User: The target is a nucleotidyltransferase substrate binding protein from Gammaproteobacteria: MIDYSDFENSLKNLQRYHEAYKGGKHLADSNDLEELAQMGLIQSFEVCYETILKALRRHLTEDLGVTDPGNGAKLMFRTAGDNGLLSKNLDRWLNYVDARNTTSHDYSLEKLLYVLELIPKFIADAIELYQAVTGIEWES

The starting binder is a nanobody: EVQLVESGGGLVQAGESLRLSCAASGSIADANIVGWYRQPPGKQREGVAAIIGPDLANYAESVKGRFAISKANAKNTVYLQMNSLRPEDTAVYYCKVVTKRASYWGQGTQVTVSS

Where do they meet?

Advisor: On a largely helical patch. The binder's CDR2 lies against target Y17, L36, A37 and G40, while CDR1 and CDR3 cover target A20, G23, G24, L27 and L33. Numbering is sequential along each chain, not by an antibody scheme. All structures and binding outcomes here are predictions, with no measurements behind them. Each step is compared with the template, the best design so far.

User: What does L56T do?

Advisor: It is expected to give a much weaker binder. L56 in CDR2 rests against target Y17 and G40, and the threonine variant cannot be placed reliably. A shorter, more polar side chain probably covers that ring and glycine poorly.

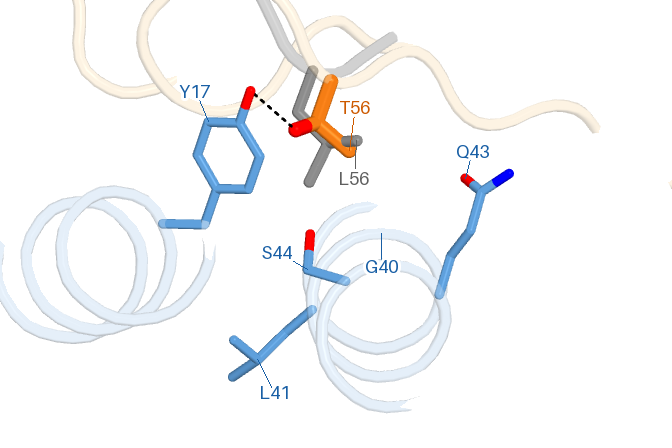
L56T near target Y17 and G40, with the old side chain gray, the new one orange and target residues blue. In every panel, a dashed line is a polar contact in that particular model; only those that persist from model to model count as bonds in the text.

User: And I52R?

Advisor: A much weaker binder is expected. I52 in CDR2 touches target A37, whereas arginine leaves the binding geometry uncertain. A long, charged side chain likely suits this nonpolar spot badly.

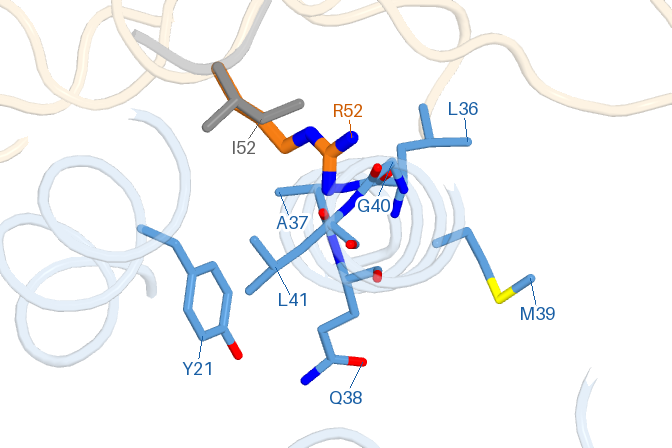
I52R laid onto the template's pose, near target Y21, A37 and L41.

User: What about N32W/G35T/R101T/A102L?

Advisor: This too is expected to be a much weaker binder. N32 in CDR1 hydrogen-bonds to the target's A20 backbone, while the other positions only graze target L33 or L27. No dependable complex emerges, and no single replacement can be blamed.

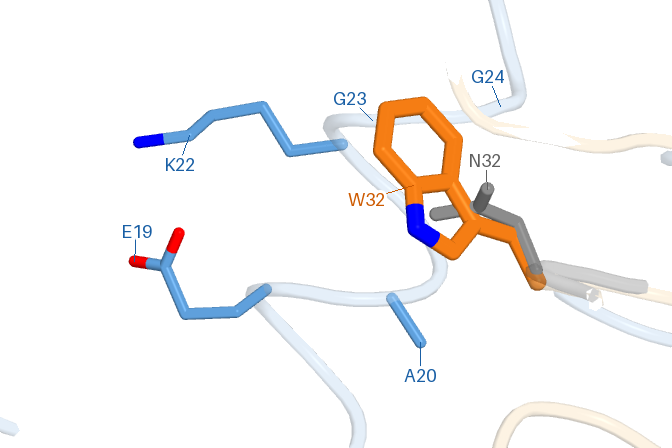
N32W laid onto the template's pose, near target A20, G23 and G24.

User: How does Y59V fare?

Advisor: Predicted binding is about the same. Either side chain at this CDR2 position merely brushes target L36, so the ring seems to contribute little. The template stays.

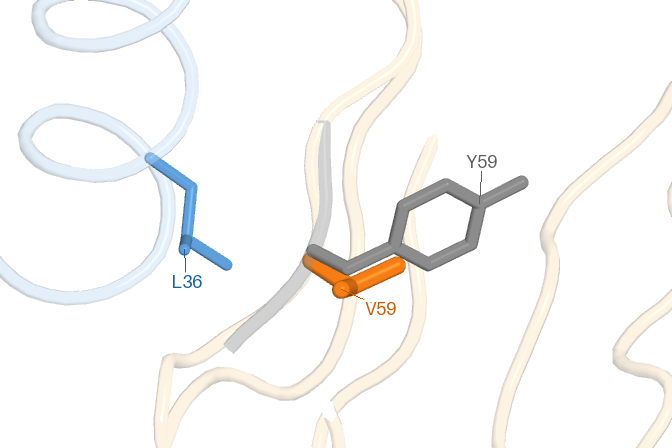
Y59V beside target L36.

User: And I33N/P54A/K100L/R101L?

Advisor: The prediction is a much weaker binder, with no reliable placement. In the template, I33 meets target L33 and P54 meets target Y17, while both CDR3 positions are peripheral. Losing nonpolar contact may matter, but this step cannot separate the causes.

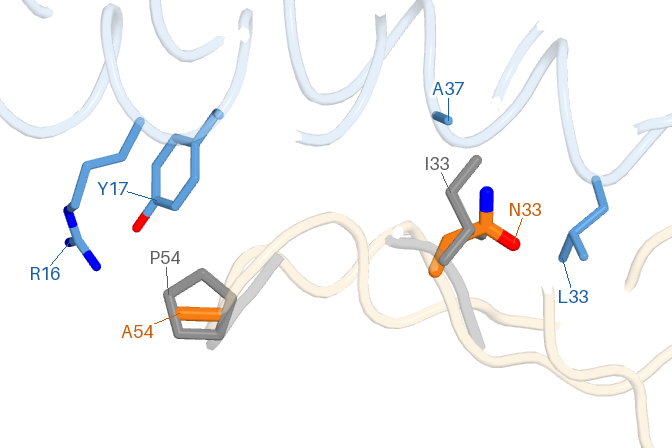
I33N/P54A laid onto the template's pose, near target Y17 and L33.

User: What comes of I52L/A57P/V98I/R101T?

Advisor: It is expected to be a stronger binder, and becomes the template. Where I52 meets only target A37, L52 also reaches target Y17, A20, Y21 and L41. P57, like the alanine, makes no lasting contact. In CDR3, I98 keeps target G24 but loses L27, and position 101 still skims target L27. Leucine's different branching plausibly fits the hydrophobic cluster better, though its effect is not isolated.

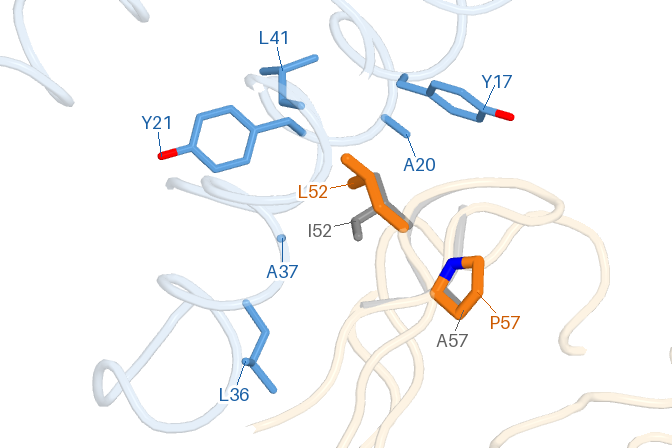
I52L/A57P with target Y17, A20, Y21, A37 and L41.

User: What does K100S do?

Advisor: A stronger binder is expected, so S100 is carried forward. This CDR3 residue hardly touches the target before or after, but other contacts shift. Binder K96 gains a salt bridge to target E34, and I98 settles against target K25 and E34, while some contacts with target Y17, G23 and L27 go. The smaller residue may let the loop reseat.

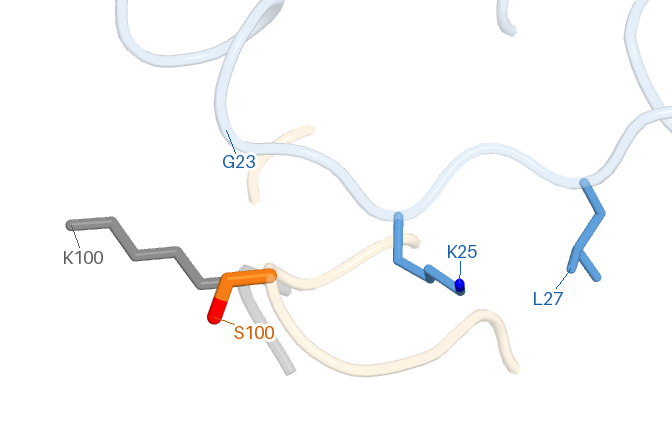
K100S near target G23, K25 and L27.

User: And N32E/I98D/S100K/T101G?

Advisor: That is expected to be a much weaker binder. E32 loses the hydrogen bond to target A20, D98 gives up most of isoleucine's packing, and positions 100 and 101 stay marginal. Binder K96 also loses target S30 and E34. The added carboxylates may be poorly accommodated, and the step undoes the favorable K100S.

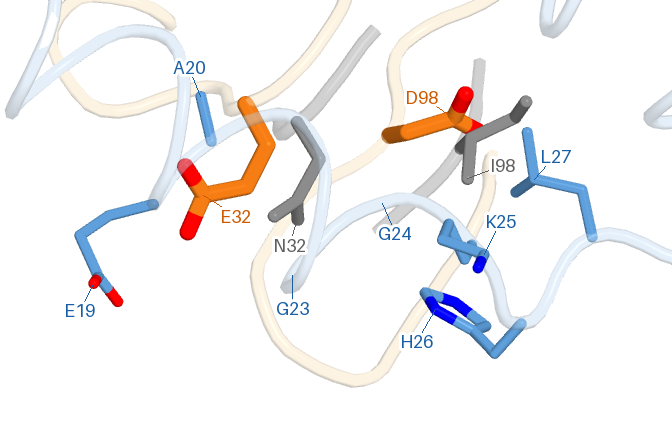
N32E/I98D near target A20, G24 and K25.

User: What about N32T alone?

Advisor: Again a much weaker binder is predicted. Threonine still touches target G24 but loses both packing and the hydrogen bond at target A20, and binder K96 and I98 lose contacts too. Asparagine's amide apparently has the reach and geometry for that backbone.

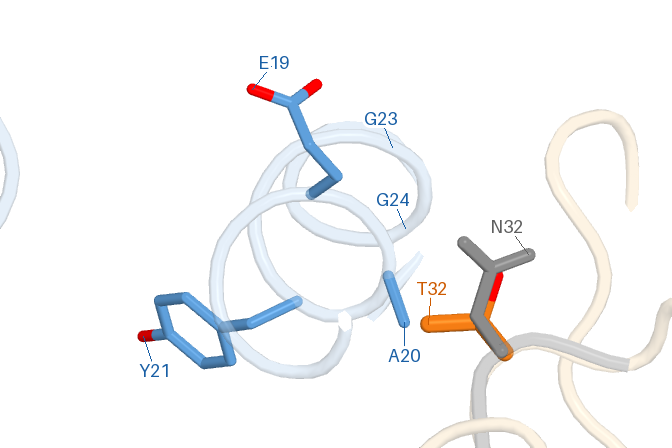
N32T beside target A20 and G24.

User: And N32Y/L56Y/I98W/A102Y?

Advisor: Expect a much weaker binder, with no trustworthy model of the complex. In the template, N32, L56 and I98 lie against target A20, G40 and G24 respectively, while A102 is peripheral. Large rings may crowd such close approaches, though their separate effects are unknown.

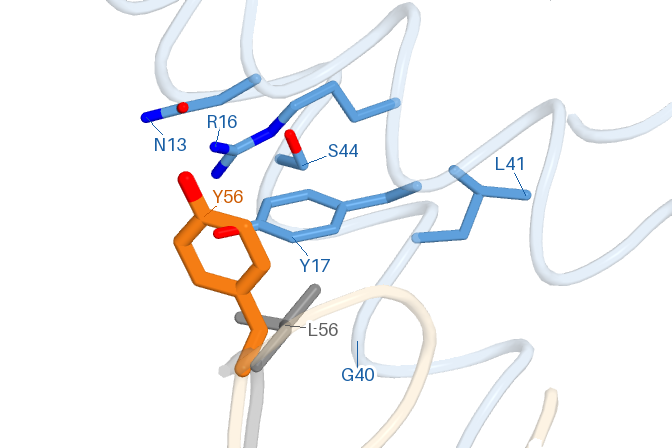
L56Y laid onto the template's pose, near target Y17 and G40.

User: How does D55W fare?

Advisor: It is expected to be a weaker binder. D55 in CDR2 forms a salt bridge with target R16 and a hydrogen bond with target Y17, while tryptophan holds no steady contact. Binder P54 now leans on both residues, which seemingly cannot make up for the carboxylate.

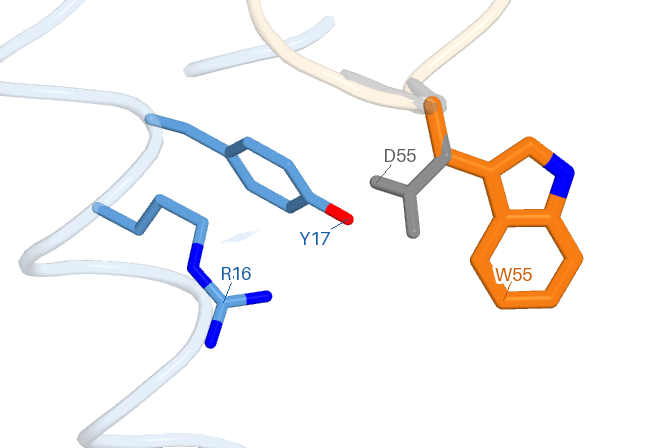
D55W near target R16 and Y17.

User: And L52F?

Advisor: The expectation is a much weaker binder. Leucine nestles among target Y17, A20, Y21, A37 and L41, but the phenylalanine variant finds no convincing fit. The rigid ring is probably too bulky, despite being hydrophobic.

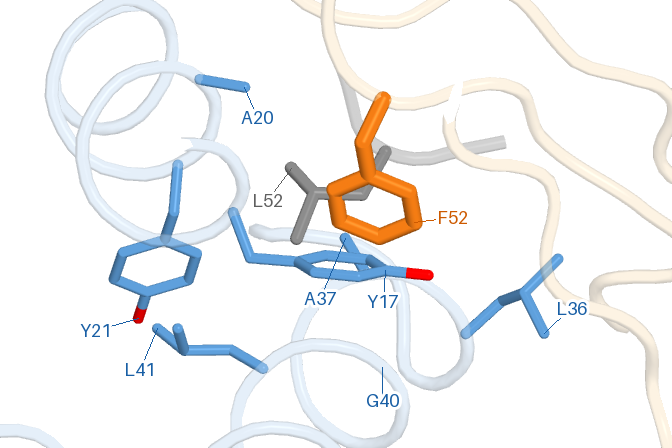
L52F among target Y17, A20, Y21, A37 and L41.

User: What about N32E/I98D/T99G/S100K?

Advisor: This is expected to be a weaker binder. E32 still touches target A20 without the hydrogen bond, D98 shifts to target L27, G99 loses a backbone hydrogen bond to target K25, and K100 stays marginal. Binder K96 loses its salt bridge too. These lost polar links may contribute, but the contacts do not clearly explain why the drop is smaller than with N32E/I98D/S100K/T101G.

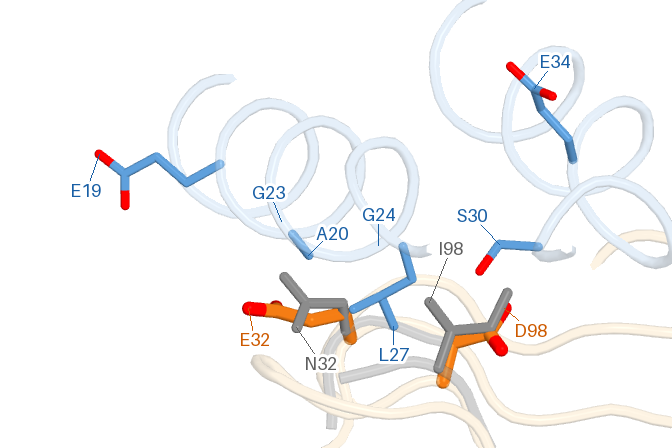
N32E/I98D near target A20, G24, L27 and E34.

User: What does N58F do?

Advisor: It yields what is expected to be a much weaker binder. N58 in CDR2 hydrogen-bonds to the target's L36 backbone. Phenylalanine spreads over target L36, M39 and G40 but cannot make that bond, and CDR3 loses links to target K25 and E34. Extra packing appears to be a poor trade here.

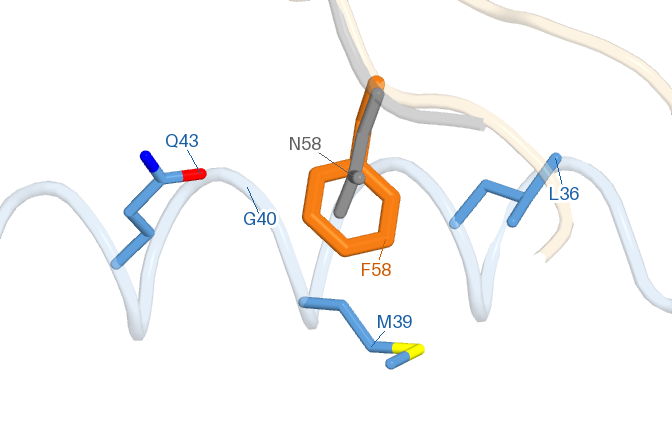
N58F against target L36, M39 and G40.

User: And P54D?

Advisor: Expected binding is essentially unchanged, and the template keeps proline. This CDR2 residue now only grazes target R16 and Y17, and aspartate makes no lasting contact despite the nearby arginine.

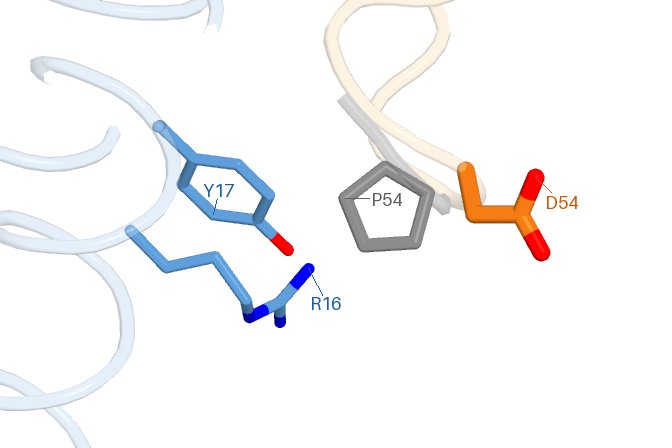
P54D near target R16 and Y17.

User: How about A50I/L56H/I98D/S100T?

Advisor: A much weaker binder is expected. I50 trades target L33 for A37, and H56 adds target Q43 and a hydrogen bond to the target's G40 backbone. However, D98 loses its packing, T100 stays peripheral, and binder N32 loses its bond to target A20. Local gains may come at the other loops' expense, though no replacement is isolated.

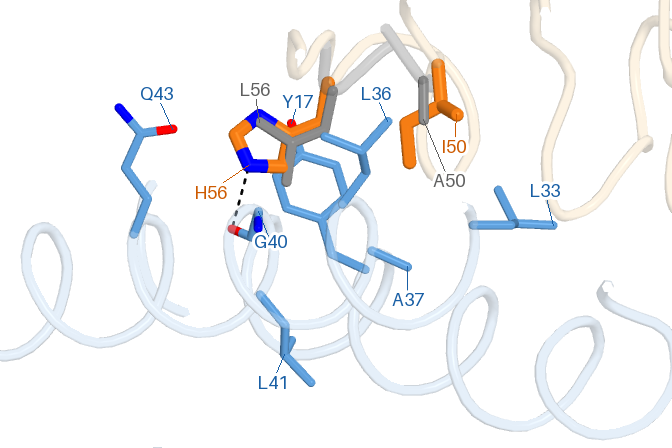
L56H/A50I near target Y17, L36, A37 and G40.

User: And N58S?

Advisor: It is expected to be a stronger binder and becomes the template. Serine keeps the hydrogen bond to the target's L36 backbone and adds one to that of target G40, although binder K96 loses its salt bridge to target E34. A small hydroxyl seems to fit closely against this helix.

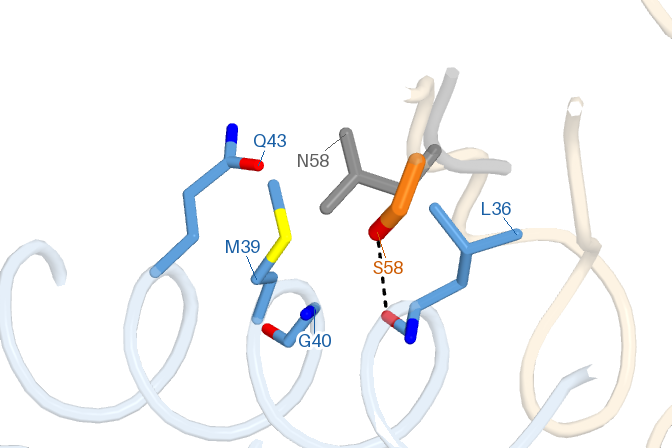
N58S beside target L36 and G40.

User: What does A50N do?

Advisor: The predicted result is a much weaker binder. A50 in CDR2 rests on target L36. Asparagine keeps that contact and hydrogen-bonds to the target's L33 backbone, but binder R45 and K96 lose salt bridges to target D32, and binder I33 loses target A37. Although K96 picks up target D29, the larger residue probably unsettles the interface.

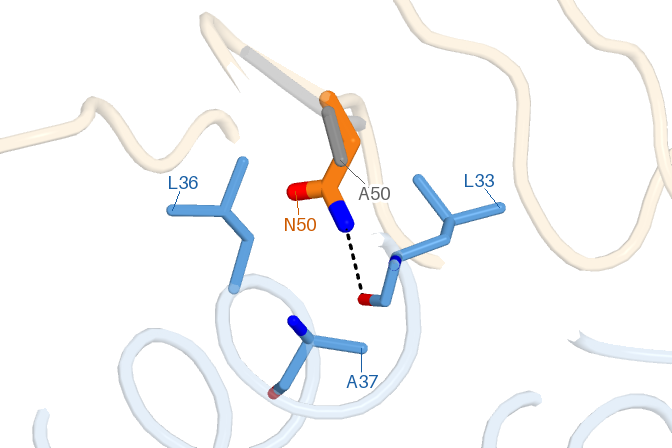
A50N near target L33, L36 and A37.

User: Which design is best overall?

Advisor: The one carrying I52L/A57P/N58S/V98I/K100S/R101T, which is confidently modelled and expected to be a much stronger binder than the start: EVQLVESGGGLVQAGESLRLSCAASGSIADANIVGWYRQPPGKQREGVAAILGPDLPSYAESVKGRFAISKANAKNTVYLQMNSLRPEDTAVYYCKVITSTASYWGQGTQVTVSS

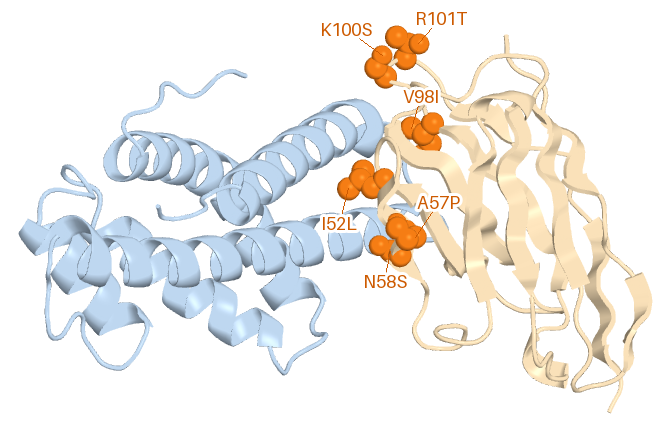
The final complex, with the target pale blue, the binder pale orange and changed side chains as orange spheres.

User: What does this target want from a binder?

Advisor: The predictions favor medium aliphatic side chains in CDR2, with L52 in the cluster around target Y17, Y21 and L41, and L56 over target Y17 and G40. Around them, they favor compact polar residues: N32 for the target's A20 backbone, S58 for its L36 and G40 backbone, and acidic D55 for its R16 and Y17.

In CDR3, serine is favored over lysine at 100. The final model also has I98 against target G24, L27 and A28, and basic K96 and framework R45 paired with target D32, though none of these three is tested alone. Binder positions 54 and 59 tolerate the single replacements tried.

The predictions argue against arginine or phenylalanine at 52, threonine at 32 or 56, aromatic rings at 55 or 58, and enlarging A50, even where the larger side chain makes new contacts.